Substitutions in a minibinder against a Frankiaceae DUF732 protein

The target is a DUF732 domain-containing protein from Frankiaceae, possibly one domain of it: MPASPTADSGDAADTGDAADTSTYVSQFRRQFPDLAEGKTDAQILSDGEADCSDMAASWKMVTPSMGQRYSLGSSTADQAVLYNIALLDMFALCPAR

The starting design is an 89-residue minibinder: SLRRLFSRRTRRRLRRIIRRLIRYFFRTQRKLAAEAAKKAAKTKELEKDPKNKKEAEKVSKEYERVLAKVFIVVHIIFFLWRIYDELAD

The site on the target includes helical residues Q31, M55 to A57 and a stretch from T76 to F91, along with loop residues S58 to M61, C94, P95 and R97. The binder faces it with two helices. All structures and outcomes here are computed by a model, with no assay behind them. Each variant is made from and compared with the working design, the best so far, and every substitution is in the binder.

What follows from F71→I, R82→K and D85→N, all in the second helix?

Prediction: The variant ranks higher and becomes the working design. The pose shifts, and K82 keeps the arginine's packing on target W59 while hydrogen bonding to the backbone of target M55, A56 and S58, a good use of lysine's amine. N85 gives up a salt bridge to target R97, and position 71 has no steady contact before or after. No single substitution can take the credit.

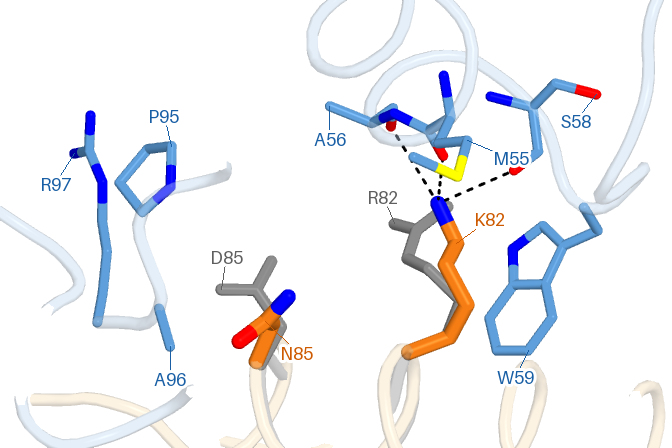
R82→K and D85→N near target M55, A56, S58, W59 and R97, with old side chains gray, new ones orange and target residues blue. The close-ups each come from a single predicted structure, whose polar contacts are dashed; some don't hold up in repeat predictions, and the text doesn't count them.

How does the binder fare with R30→L in the first helix and W81→M in the second?

Prediction: It is far less likely to bind, by the model, which cannot place it confidently. R30 had no lasting contact, whereas W81 lay against target M55, M90 and C94. Losing that broad ring is the likelier cause, though the two changes are not separated.

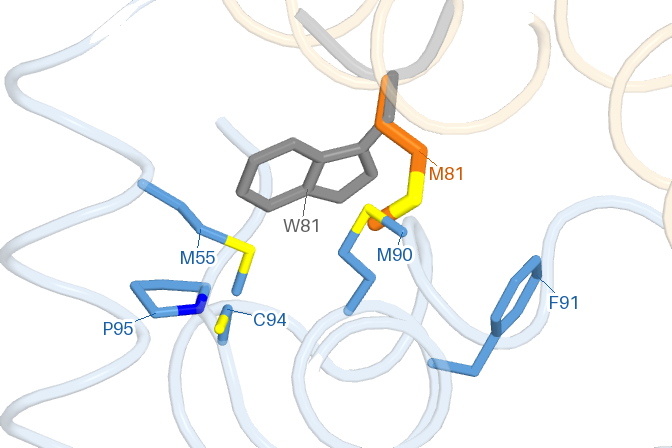
W81→M overlaid on the earlier pose, near target M55, M90 and C94.

What about F26→K in the first helix, with F78→K and N85→D in the second?

Prediction: The combination ranks far lower, with no reliable pose. F26 rested on target F91, and F78 nestled among target M55, W59, K60, M61 and M90. Charged lysines probably suit these largely nonpolar surroundings poorly. The effect of D85, where asparagine only grazed the target, cannot be picked out.

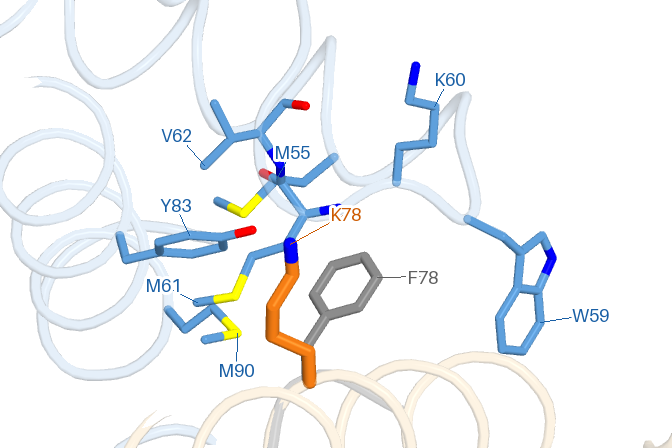
F78→K overlaid on the earlier pose, near target M55, W59, M61 and M90.

What happens with R23→S, I77→Q and D89→K?

Prediction: Together they are expected to hurt. Position 23 in the first helix and position 89 at the chain's end stay without steady contacts. In the second helix, I77 packed against target L87 and F91, which Q77 only brushes. A polar amide is plausibly a poor partner for that greasy patch.

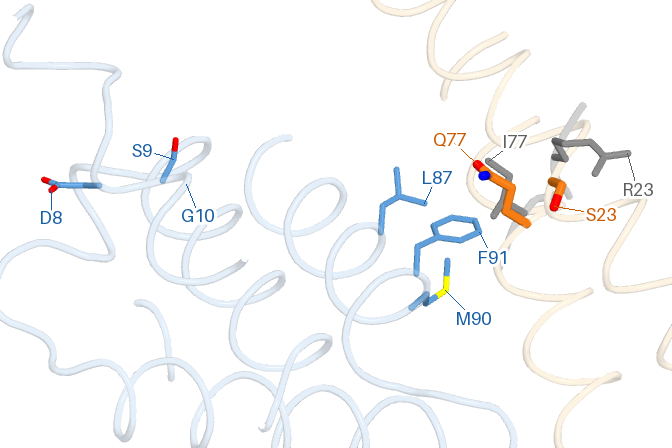
I77→Q and R23→S, with target D8 to G10, L87, M90 and F91.

What does F78→N do alone?

Prediction: It is predicted to weaken binding greatly, and the pose becomes uncertain. This isolates position 78. Small, polar asparagine presumably cannot fill the space the ring occupied between target W59 and the surrounding methionines.

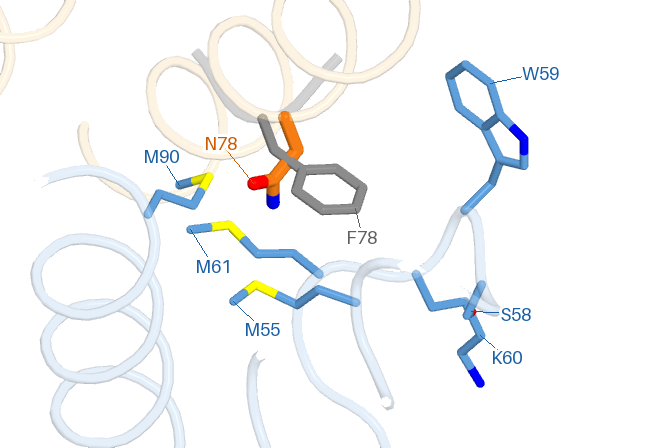
F78→N overlaid on the earlier pose, near target M55, W59, M61 and M90.

How does F26→R combine with F78→K?

Prediction: The variant ranks far lower and has no dependable placement. The rings that met target F91 and the methionine-lined pocket both become charged side chains. Since changing F78 alone can be this costly, the result says little about position 26.

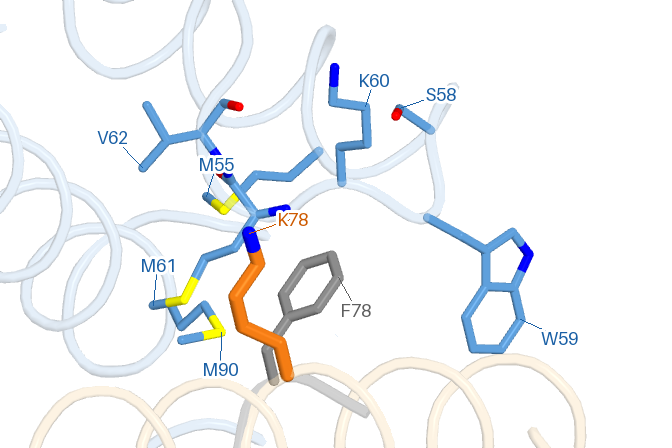
F78→K overlaid on the earlier pose, near target W59, K60, M61 and M90.

What is the effect of H75→Q, in the second helix?

Prediction: The binder is far more likely to bind, by the model, and this becomes the working design. Glutamine hydrogen bonds to and packs against target Y83, just as histidine did. The differences lie elsewhere: binder Q29 gains a hydrogen bond to target N84, binder L67 settles on target T76 and A77, and binder W81 leaves target M55. The flexible amide may let the helices seat better.

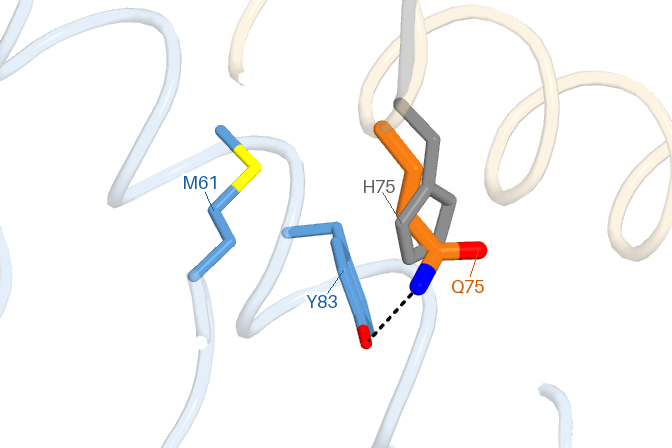
H75→Q beside target M61 and Y83.

What does Q29→L do in the first helix?

Prediction: It is expected to hurt. Q29 hydrogen bonded to target N84 and leaned on target L87. Leucine cannot make that bond and hardly reaches L87, so it seems to add hydrophobic bulk with no packing in return.

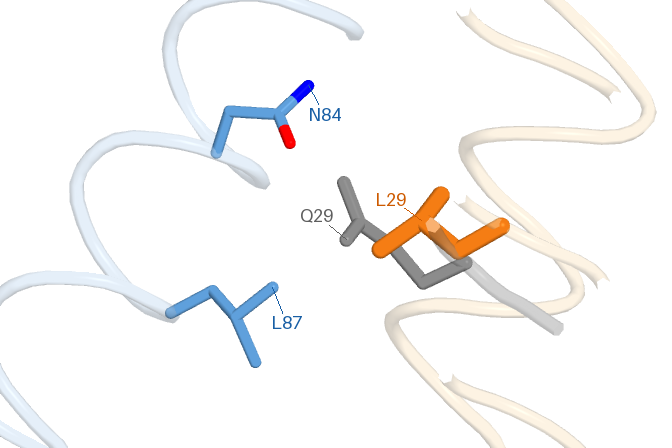
Q29→L beside target N84 and L87.

How does V74→I, in the second helix, compare?

Prediction: It ranks about the same, so valine stays. Isoleucine keeps the contacts with target M61, Y83 and L87 and also reaches target N84. There appears to be room for an extra carbon, but no reward for it.

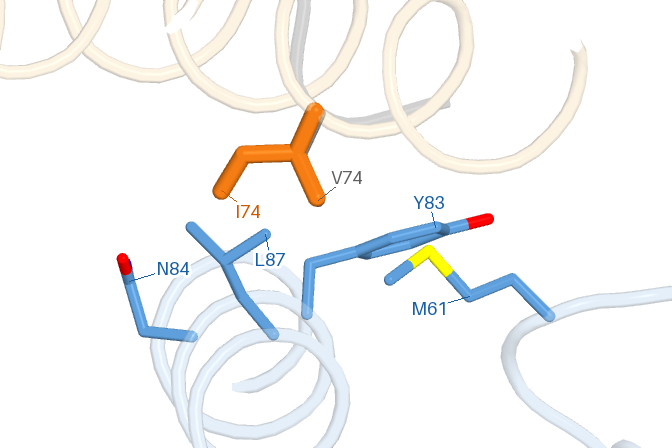
V74→I among target M61, Y83, N84 and L87.

What comes of R19→L, in the first helix?

Prediction: The ranking barely moves, and the substitution is not kept. R19 only skimmed target D14, and leucine has no steady partner. Binder Q29 and F78 lose some packing, without evident cost.

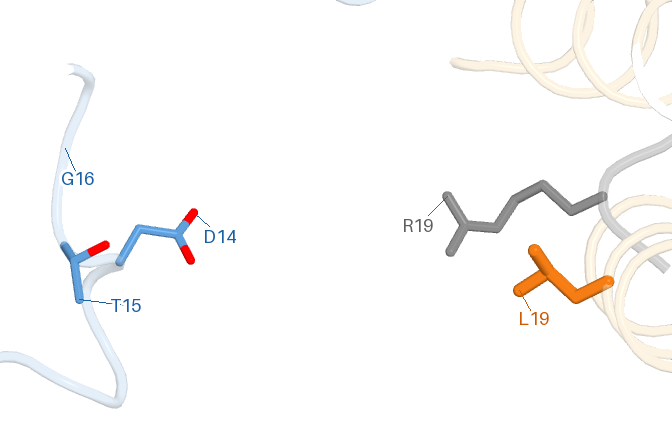
R19→L near target D14, T15 and G16.

What do F26→Y, L67→P and K82→P do together?

Prediction: They are predicted to weaken binding. Y26 still covers target L87 and F91, but P67 loses target A80, and P82 loses both the backbone hydrogen bonds and the packing on target W59. The pose shifts: binder R30 and V70 gain contacts while binder F78 and F79 lose some. Prolines disrupt helices, so the two in the second helix are the natural suspects.

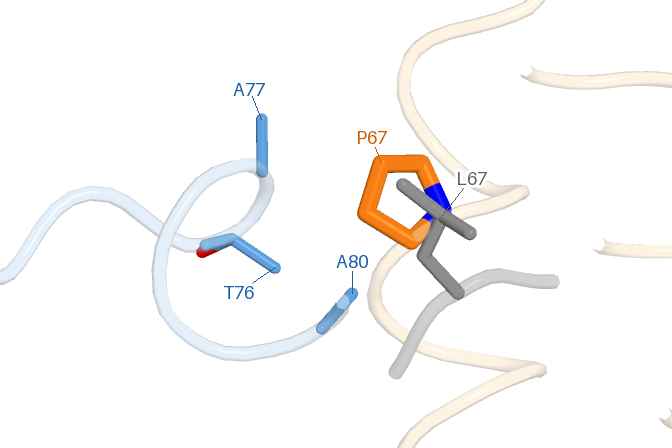
L67→P beside target T76, A77 and A80.

How is E64→Y, in the second helix, received?

Prediction: Binding is expected to be about the same, and E64 stays. Tyrosine packs on target T76, which glutamate scarcely met, while binder Q29 loses its hydrogen bond to target N84. The changes may offset each other, or both may be minor.

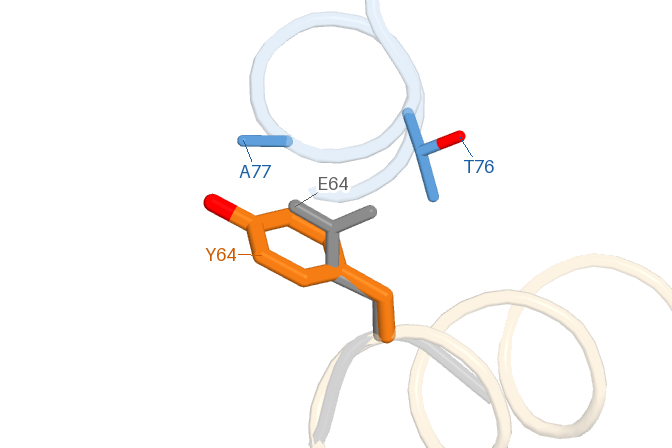
E64→Y near target T76 and A77, with the old binder laid onto the new pose.

What does F78→R do alone?

Prediction: The variant is far less likely to bind, by the model, and no trustworthy pose emerges. Arginine is long enough to replace phenylalanine but brings a charge among target M55, W59, M61 and M90. Taken with asparagine and lysine, this suggests that the pocket needs nonpolar bulk.

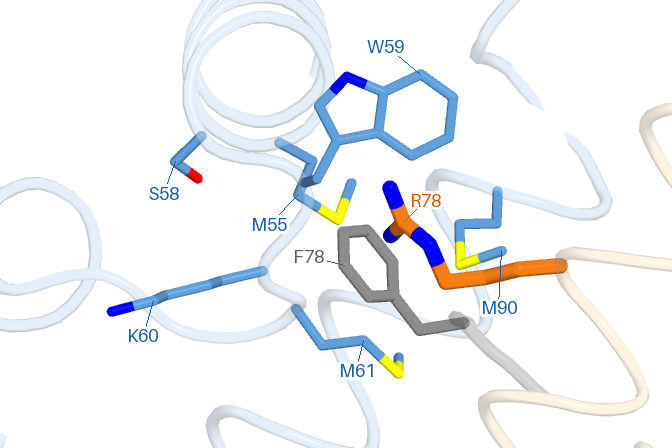
F78→R near target M55, W59, M61 and M90.

What happens with A33→R, in the first helix?

Prediction: It is expected to help and joins the working design. Alanine had no steady contact, whereas arginine hydrogen bonds to target Q31 and lies against target N84. Its reach to this polar edge apparently outweighs the packing that binder L67 and F78 lose as the pose shifts.

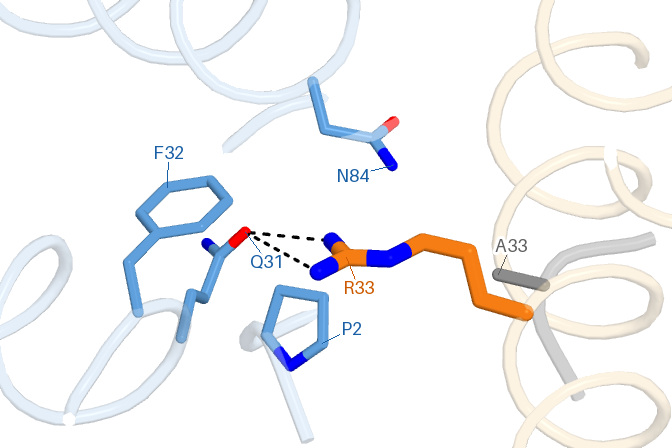
A33→R near target Q31, F32 and N84.

How do Q29→S in the first helix and Y84→N in the second fare?

Prediction: The pair ranks higher and is carried forward. Serine drops the hydrogen bond to target N84 and only grazes target L87, so that bond is dispensable here and may not be why leucine ranked lower. Binder position 84 has no steady contact either way. In the shifted pose, binder I22, L67 and F78 gain packing on target F91, T76 and M55 respectively, while binder W81 loses F91. Better seating may explain the gain, but neither substitution is isolated.

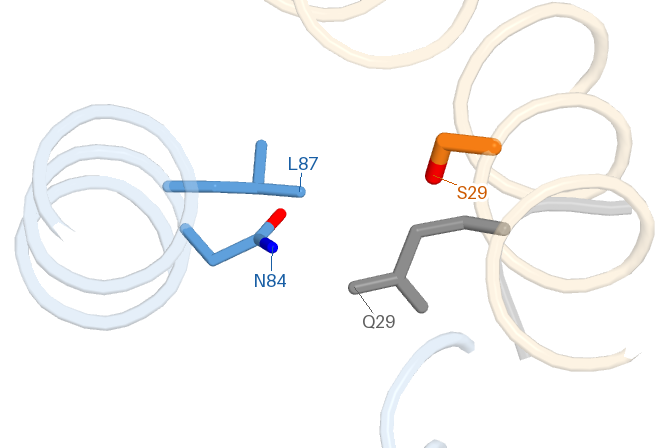
Q29→S beside target N84 and L87.

What about F26→M and A34→I, both in the first helix?

Prediction: The ranking holds about level, and neither is kept. Methionine packs on target L87 and F91 as phenylalanine did, position 34 remains without a steady partner, and binder W81 regains F91. A nonpolar side chain without a ring seems sufficient at 26.

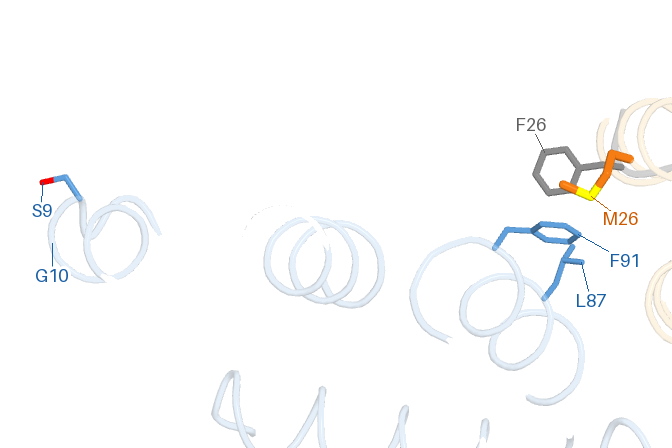
F26→M with target L87 and F91.

What does N85→D do by itself?

Prediction: It is predicted to weaken binding, so N85 stays. Both side chains rest against target R97, and aspartate adds a salt bridge, so the contacts do not explain the drop. An exposed salt bridge does not always repay the cost of shedding water.

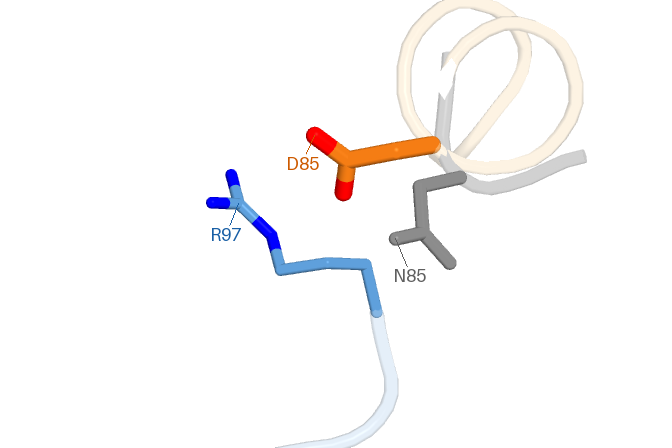
N85→D beside target R97.

What is the effect of A40→N, in the first helix?

Prediction: The variant is about as likely to bind as before, by the model, and is not adopted. Neither side chain has a lasting contact with the target.

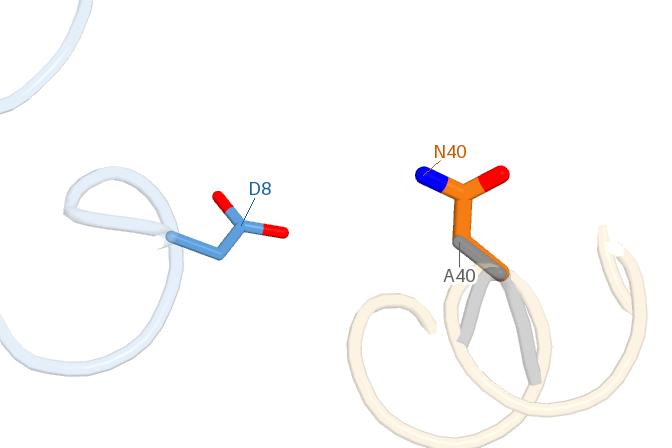
A40→N with target D8, the old binder laid onto the new pose.

And what of A40→E?

Prediction: It too ranks about the same, and A40 stays. Glutamate finds no steady partner either, consistent with a position outside the interface.

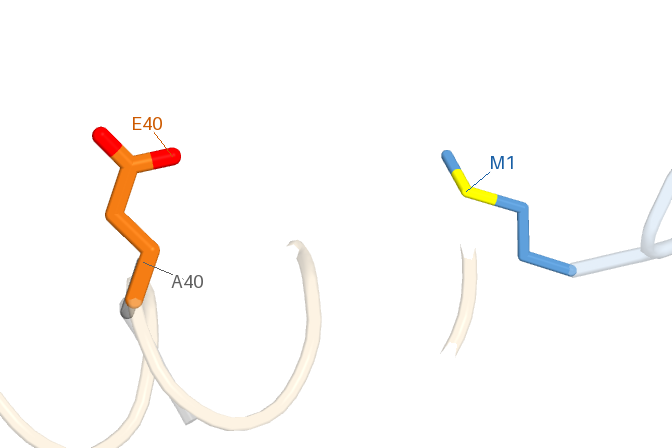
A40→E with target M1.

The best design overall carries Q29→S, A33→R, F71→I, H75→Q, R82→K, Y84→N and D85→N. It ranks far higher than the start, and its predicted interface is confident.

Its sequence is: SLRRLFSRRTRRRLRRIIRRLIRYFFRTSRKLRAEAAKKAAKTKELEKDPKNKKEAEKVSKEYERVLAKVIIVVQIIFFLWKINNELAD

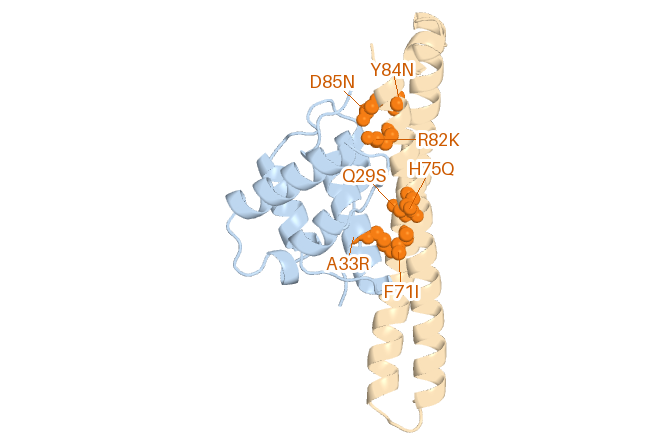
The final complex, with the target pale blue, the binder pale orange and side chains that differ from the start as orange spheres.

The predictions favor a nonpolar core led by binder F78, set among target M55, W59, M61 and M90. Beside it, binder W81 covers target M90 and C94, and binder I77 and F26 cover target L87 and F91. The support for W81 and I77 comes from variants with several substitutions. Methionine appears acceptable at binder position 26, and valine or isoleucine serves at 74. Binder L67 and I71 extend the packing along the target helix from T76 to Y83.

Around that core, the predictions favor particular polar side chains on the binder: glutamine at 75 against target Y83, arginine at 33 reaching target Q31, and neutral asparagine at 85 beside target R97. Lysine at 82, bonding to the target backbone, and serine at 29 also belong to favored variants, though neither was tried alone. The predictions argue against polar or charged residues at binder position 78, leucine at 29, aspartate at 85 and, less certainly, glutamine at 77 and prolines in the second helix. The substitutions tried at binder positions 19, 40 and 64 make little predicted difference.